The target is glutaredoxin from Georgenia.

Target sequence: MSTSPARVTVVTAPGCPFYAGVVNTLDKLAERHDLTVIEVLAQTPEGMVLVDEFRPAMMPLVLVDGVYFSEGVLPAERLEQRLAETRSA

Starting nanobody, numbered sequentially along the chain: QVQLVESGGGLVQAGGSLRLSCGASGTSVNIFRMGWYRQASGKQRELVASIYSDGNTEYADSVKGRFTISRDNAKNTVYLQMNSLKPEDTAVYYCKATISRGNERLYYWGQGTQVTVSS

Predicted complex (target, then binder):
């Protein structure tokens, strides 16, 4: 049986210029990889904890399975390789 | 748990028409986007058409003017009307739903339905 979907957390603020591009990239990667996207606003309690922990210089902050991945523009090719490596055999 | 069930595929002669249906069943959730993708043998899966909850649509250039996507919100069902079919439209067609549940964005796929267009 396959494992659980990768959990991709996107921490963002209202009006972030990179947000739509990040979500579009994740929607496209979901065509080939098993993933779930968790959307968190930075001003919520959960978002504040993540911002305090990871201290991103830009939004959105992207985590994969709770681990820092990127901020700002999402590097699609690098993320796709990460997702392929975590997919069950 | 959302299940997507496709129907309406089959064999059709070039120039013919087919209508695909995809019903979403399971717990009622906010479905942000539903759409159709296709995968021809030996090729990558590609978007054919999608429809957002606000009614906006997207189409692949290769199907514009020939295919029409529509949605029946009361039935949680999306349809793909395929007209003027060509042999290059031959593929397995998959339904995909993008849903929101709380703060989660989830992706569900159907099992696929074969469309074969003979010349």
């Amino acid at each position: 049986m396959s494992t659980s979907p990768a959990r991709v957390t996107v921490v963002t603020a209202p009006g972030c210029p990179f947000y739509a591009g990040v979500v579009n990239t994740l929607d496209k990667l979901a065509e080939r990889h098993d993933l779930t996207v968790i959307e968190v606003l930075a001003q919520t309690p959960e978002g504040m904890v993540l911002v305090d922990e990871f201290r991103p210089a830009m939004m959105p902050l992207v985590l994969v399975d709770g681990v820092y991945f990127s901020e700002g523009v999402l590097p699609a090719e690098r993320l796709e390789q990460r997702l392929a490596e975590t997919r069950s055999a | 748990q959302v299940q997507l069930v496709e129907s309406g595929g089959g064999l059709v002669q070039a120039g013919g028409s087919l209508r695909l249906s995809c019903g979403a069943s399971g717990t009622s959730v906010n479905i942000f986007r539903m759409g159709w993708y296709r995968q021809a043998s030996g090729k990558q899966r590609e978007l054919v058409a999608s429809i957002y909850s606000d009614g906006n649509t997207e189409y692949a250039d290769s199907v514009k003017g020939r295919f029409t996507i529509s949605r029946d919100n009361a039935k949680n069902t999306v349809y793909l009307q395929m007209n003027s079919l060509k042999p290059e439209d031959t593929a397995v067609y998959y339904c995909k739903a993008t849903i929101s549940r709380g703060n989660e964005r989830l992706y569900y796929w159907g099992q696929g339905t074969q469309v074969t267009v003979s010349s």

All structures and changes in binding described here are computed predictions, not measurements.

## Variant 1: CDR1 and CDR3

Problem: What happens when the nanobody receives p.Arg33Leu in CDR1, with p.Thr98Ser, p.Glu104Gln and p.Tyr107Ile in CDR3?

Solution: Predicted affinity decreases sharply, and the binder cannot be placed reliably. In the starting design, which is kept, Tyr107 hydrogen-bonds to the target's Asp27 and lies against its Ala30, Leu35 and Val37. Binder Glu104 forms a salt bridge with target Arg7, while Arg33 and Thr98 only graze Asp27. Isoleucine has neither ring nor hydroxyl, a plausible cause, although no substitution is tested alone.

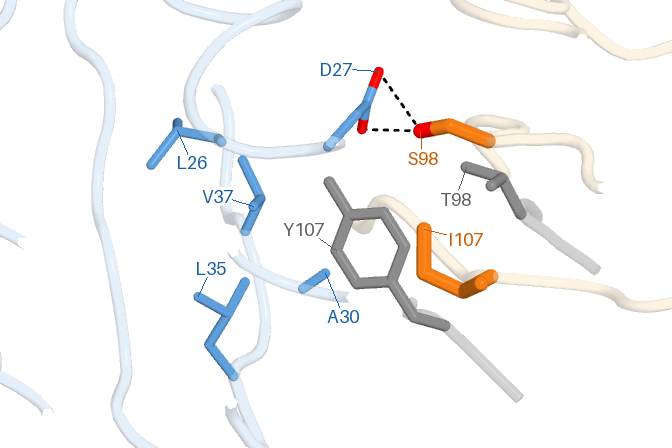
Close-up of p.Tyr107Ile and p.Thr98Ser with target Asp27, Ala30, Leu35 and Val37, showing old side chains in gray, new ones in orange and target residues in blue. Throughout, dashed lines are the polar contacts of just the one model drawn; a bond that most other predictions lack is treated as absent in the text.

## Variant 2: Consecutive CDR3 positions

Problem: How does the starting design respond to p.Glu104Lys, p.Arg105Phe and p.Leu106Gln?

Solution: The modelled interaction gets far weaker, with no dependable arrangement, so the variant is dropped. Binder Arg105 had formed salt bridges with target Asp27 and Glu39, which phenylalanine cannot do. Lys104 also reverses the charge facing target Arg7, and Gln106 replaces a hydrophobic side chain resting on target Thr36. Any of these may contribute.

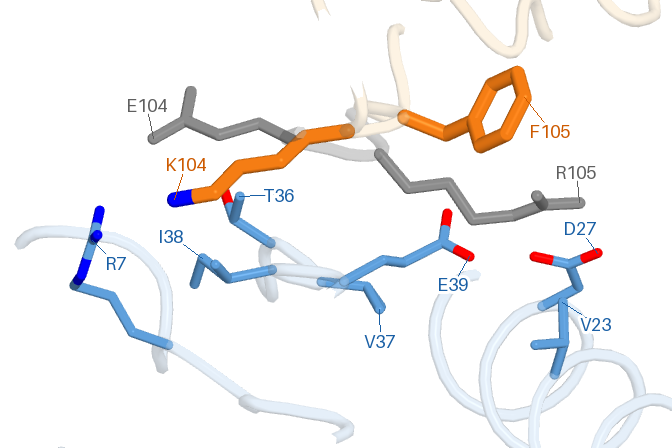
p.Arg105Phe and p.Glu104Lys overlaid on the earlier complex, with target Arg7, Asp27, Thr36 and Glu39.

## Variant 3: Positions 34 and 100

Problem: What follows from p.Met34Leu in CDR1 and p.Ser100Trp in CDR3?

Solution: The pair is expected to enhance affinity, giving a new best design so far. Ser100 had no lasting contact, whereas the broad tryptophan ring rests against target Glu39. That added surface may outweigh the accompanying loss of the salt bridge between binder Arg105 and Glu39. Position 34 stays off the target, but an indirect contribution remains possible.

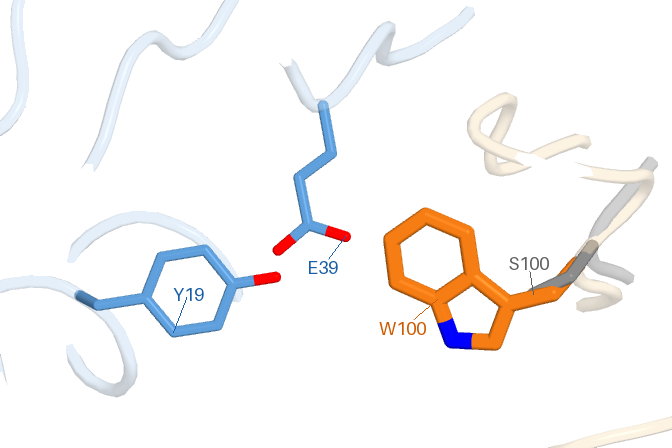
p.Ser100Trp with target Tyr19 and Glu39.

## Variant 4: Position 53

Problem: What does p.Ser53Arg in CDR2 do on its own?

Solution: It is predicted to impair binding severely, leaving the binder's placement uncertain. Ser53 has no persistent contact with the target, so the contacts do not explain this result. The serine stays.

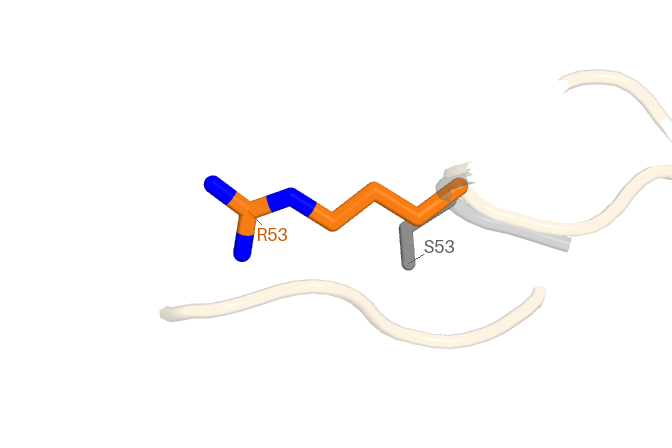
p.Ser53Arg, with no target residue near enough to be drawn.

## Variant 5: Position 96

Problem: Does exchanging one positive side chain for another, p.Lys96Arg at the base of CDR3, matter?

Solution: Predicted affinity increases, and the substitution is carried forward. In the preceding design, Lys96 only brushes Asp27, Ala30 and Glu31 on the target's helix. Arginine hydrogen-bonds to the backbone of Asp27 and lies against Glu31. Its longer reach and flat guanidinium group probably suit this acidic surface better.

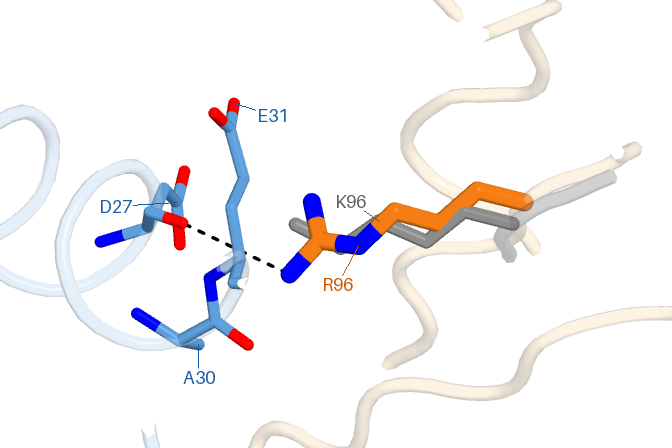
p.Lys96Arg with target Asp27, Ala30 and Glu31.

## Variant 6: Alternating CDR3 positions

Problem: How do p.Asn103Lys, p.Arg105His and p.Tyr107Leu affect the complex?

Solution: They are predicted to destabilize it greatly and are discarded, with no reliable binding geometry emerging. The backbones of binder Asn103 and Arg105 had hydrogen-bonded to those of target Glu39 and Val37, as neighbouring strands do. Histidine is shorter than arginine and mostly neutral, and leucine cannot donate tyrosine's hydrogen bond. Losing these side-chain links to target Asp27 may unsettle the whole pairing.

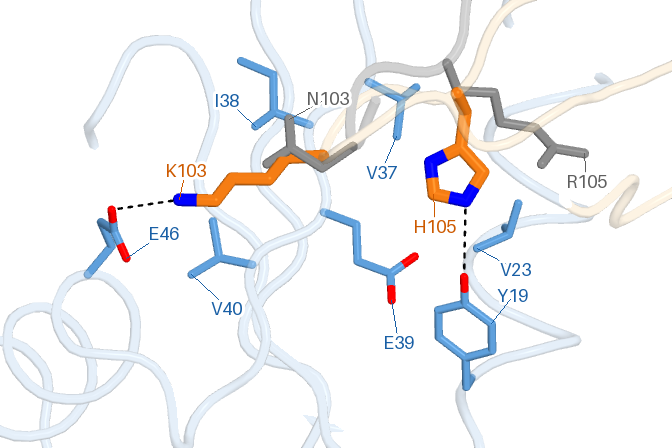
p.Arg105His and p.Asn103Lys with target Val23, Val37, Ile38 and Glu39.

## Variant 7: Positions 98, 105 and 107

Problem: What is the effect of p.Thr98Lys, p.Arg105Leu and p.Tyr107Lys in CDR3?

Solution: A large reduction in affinity is expected, and the variant, which finds no convincing fit, is set aside. Leucine might preserve Arg105's contact with target Val23, but not its salt bridge to Asp27. The new lysines supply positive charge, yet Lys107 is probably a poor replacement for a ring lying on the target's nonpolar Ala30, Leu35 and Val37.

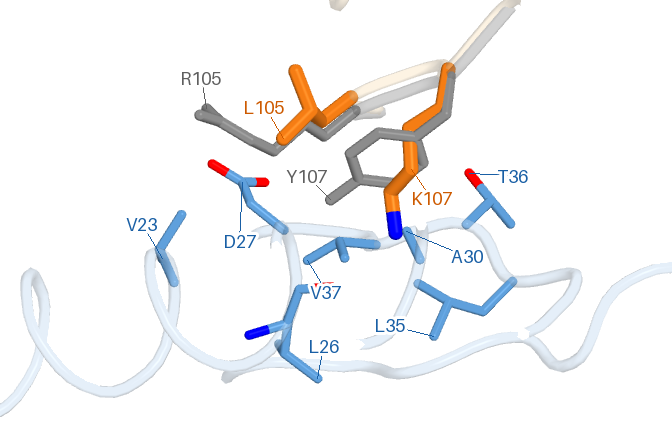
p.Tyr107Lys and p.Arg105Leu overlaid on the earlier complex, with target Val23, Asp27, Leu35 and Val37.

## Variant 8: Across the loops

Problem: What comes of p.Ser28Ile in CDR1, p.Asn56Pro in CDR2 and p.Thr98Val in CDR3?

Solution: The modelled interaction gets stronger, and all three are retained. Binder positions 28 and 56 remain off the target, and Val98 grazes target Asp27 just as threonine did. The contacts offer no explanation, though proline and branched side chains can restrict loop motion.

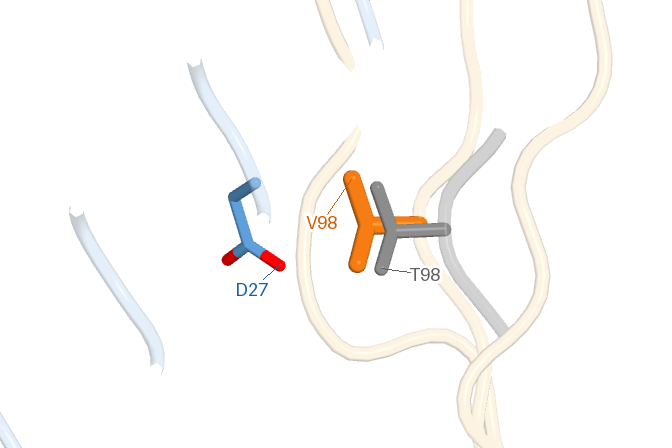
p.Thr98Val with target Asp27.

## Variant 9: Position 32

Problem: What happens when a CDR1 side chain shrinks through p.Phe32Val?

Solution: This is predicted to improve binding, and it joins the best design so far. Phenylalanine only skimmed target Asp27, and valine makes no sustained contact. With no new interaction to account for the gain, one possibility is that the smaller residue lets the loops settle more comfortably.

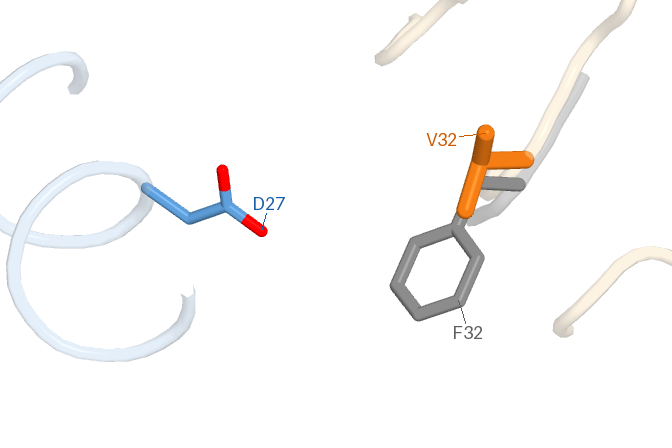
p.Phe32Val with target Asp27.

## Variant 10: Positions 104, 105 and 107

Problem: How does the design fare with p.Glu104Ile, p.Arg105His and p.Tyr107Ala in CDR3?

Solution: Predicted affinity falls steeply, no trustworthy complex emerges, and none of the three is kept. By now binder Glu104 lies against target Ile38, a contact isoleucine might suit. However, alanine removes the ring at 107, and histidine is unlikely to keep the salt bridge from 105 to target Asp27. These are the likelier causes.

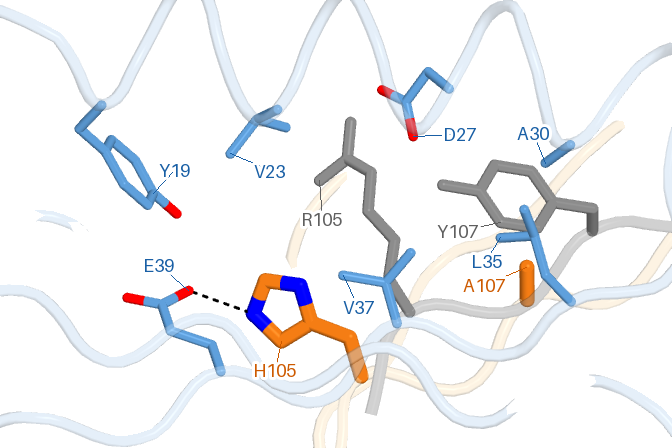
p.Arg105His and p.Tyr107Ala with target Val23, Asp27, Ala30, Leu35 and Val37.

## Variant 11: An aromatic ring at 96

Problem: What does p.Arg96Tyr do at the base of CDR3?

Solution: It is expected to reduce affinity, so arginine stays. At this stage Arg96 forms a salt bridge with target Glu31 as well as its hydrogen bond to the Asp27 backbone. Tyrosine makes only glancing contact with either residue, suggesting that bulk cannot replace a well-placed charged donor.

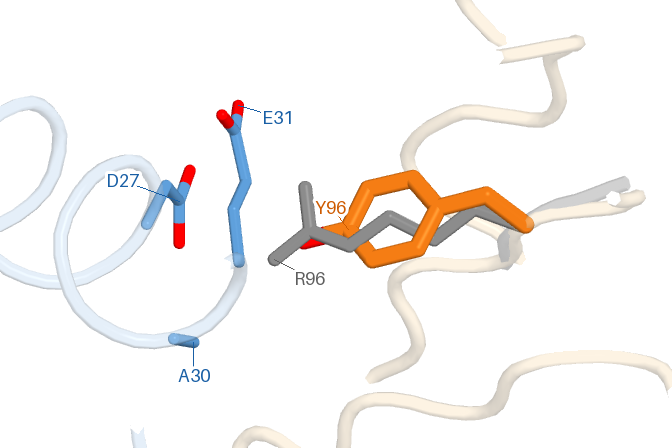
p.Arg96Tyr with target Asp27, Ala30 and Glu31.

## Variant 12: Along CDR3

Problem: What results from combining p.Arg96Leu, p.Asn103Pro, p.Arg105Lys and p.Tyr107Ala?

Solution: The combination is predicted to destabilize the complex badly, leaving its geometry unresolved, and is rejected. Lysine preserves the charge at 105, but leucine cannot pair with target Glu31, and alanine loses the ring at 107. Proline lacks a backbone NH and may disturb Asn103's pairing with target Glu39. Their separate effects are unknown.

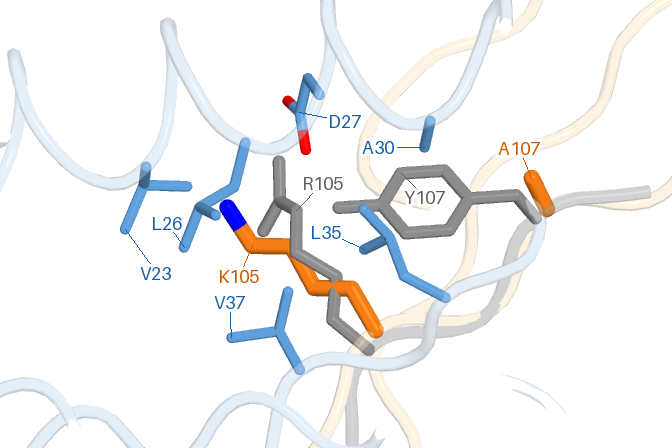
p.Arg105Lys and p.Tyr107Ala overlaid on the earlier complex, with target Val23, Asp27, Ala30 and Val37.

## Variant 13: Isoleucines and a lysine

Problem: How do p.Arg96Ile, p.Arg105Lys and p.Tyr107Ile in CDR3 compare with the best design so far?

Solution: The modelled interaction is much weaker, with no settled placement, so they are not adopted. All three original binder residues make polar bonds to target Asp27. Isoleucine side chains cannot, and retaining a positive charge at 105 is apparently insufficient to compensate.

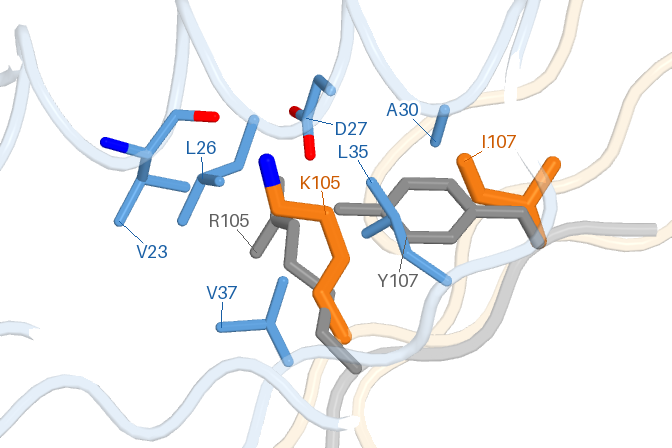
p.Arg105Lys and p.Tyr107Ile overlaid on the earlier complex, with target Val23, Asp27, Leu35 and Val37.

## Variant 14: Positions 96 and 103

Problem: What changes with p.Arg96Gly and p.Asn103Asp in CDR3?

Solution: Predicted affinity decreases, and the pair is dropped. Gly96 loses contact with the target's helix. Asp103 keeps the backbone pairing with target Glu39 but loses asparagine's additional hydrogen bond, and brings a negative charge near that glutamate. In the binder's framework, Tyr37 loses its hydrogen bond to target Glu31, while Gln44 gains a contact with target Arg32 that seems not to compensate.

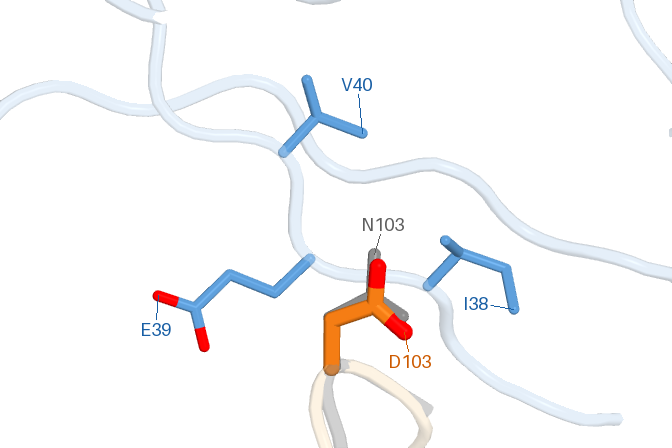
p.Asn103Asp with target Ile38, Glu39 and Val40.

## Variant 15: Positions 33, 52, 53 and 104

Problem: What is the outcome of p.Arg33Asn in CDR1, p.Tyr52Trp and p.Ser53Arg in CDR2, and p.Glu104Ala in CDR3?

Solution: Together they are predicted to stabilize the complex and are carried forward. Binder Trp52 newly brushes target Asp27, while positions 33 and 53 stay off the target. Ala104 only lightly touches target Thr36, Val37 and Ile38, and binder Arg96 loses its salt bridge to Glu31. Removing a negative charge near an acidic surface may help, but the contacts give no clear explanation. Because p.Ser53Arg alone was predicted to impair binding severely, its effect seems to depend on the surrounding sequence.

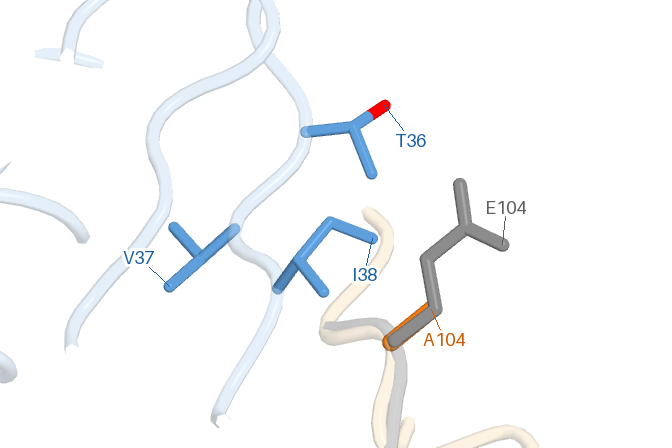
p.Glu104Ala with target Thr36, Val37 and Ile38.

## Variant 16: Positions 96, 106 and 107

Problem: How does the binder respond to p.Arg96Ser, p.Leu106Thr and p.Tyr107Asp in CDR3?

Solution: They are expected to reduce affinity greatly and are discarded, with the binder's position left in doubt. Serine is probably too short to keep Arg96's bond to the target's Asp27 backbone, and threonine offers target Thr36 less nonpolar surface. Aspartate at 107 would put a negative charge beside both Asp27 and a hydrophobic patch.

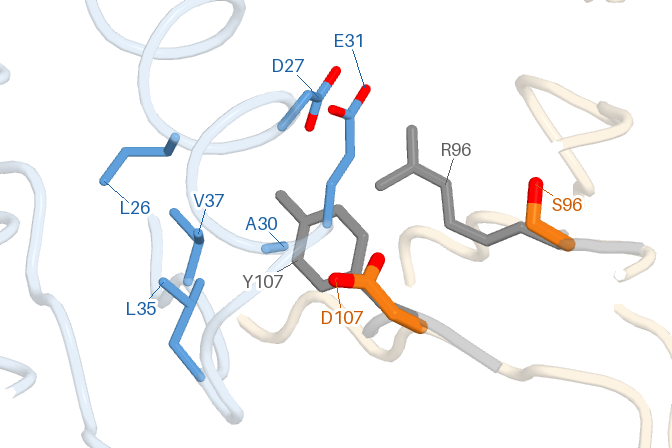
p.Tyr107Asp and p.Arg96Ser overlaid on the earlier complex, with target Asp27, Ala30, Glu31 and Leu35.

## What the target wants from a binder

The best design overall is variant 15, with a confidently modelled interface and far higher predicted affinity than the start. It carries p.Ser28Ile, p.Phe32Val, p.Arg33Asn, p.Met34Leu, p.Tyr52Trp, p.Ser53Arg, p.Asn56Pro, p.Lys96Arg, p.Thr98Val, p.Ser100Trp and p.Glu104Ala.

Its sequence: QVQLVESGGGLVQAGGSLRLSCGASGTIVNIVNLGWYRQASGKQRELVASIWRDGPTEYADSVKGRFTISRDNAKNTVYLQMNSLKPEDTAVYYCRAVIWRGNARLYYWGQGTQVTVSS

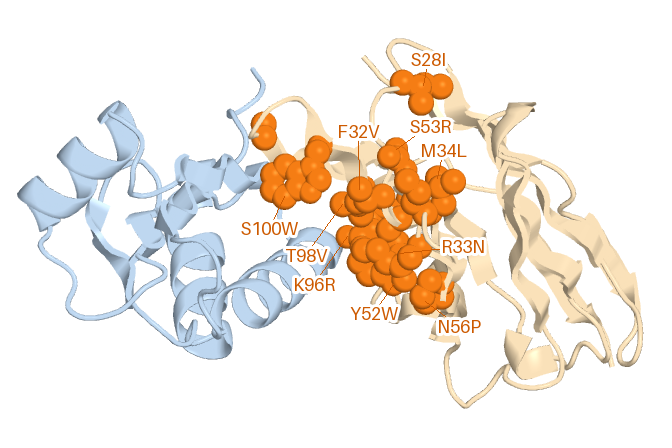
The whole complex, with the target pale blue, the binder pale orange and side chains that differ from the start as orange spheres.

The predictions favor a CDR3 that pairs with the target's strand at Val37 and Glu39 while offering hydrogen-bond donors to Asp27 on its helix. On the binder, this means arginine at 105 for charge and reach, and tyrosine at 107 for its hydroxyl and a ring covering target Ala30, Leu35 and Val37. Every variant replacing either has far lower predicted affinity, although neither is changed alone. At 96, arginine is preferred over both lysine and tyrosine.

Supporting contacts come from binder Asn103 and the large ring of Trp100 at target Glu39, hydrophobic Leu106 at target Thr36, and the framework aromatics Tyr37 and Trp109 at target Glu31. Position 104 accepts a small neutral residue, and changes to CDR1 and CDR2 can matter with little direct contact. The predictions argue against stripping the donors that face Asp27, shrinking the ring at 107, or placing acidic side chains beside the target's Asp27 and Glu39.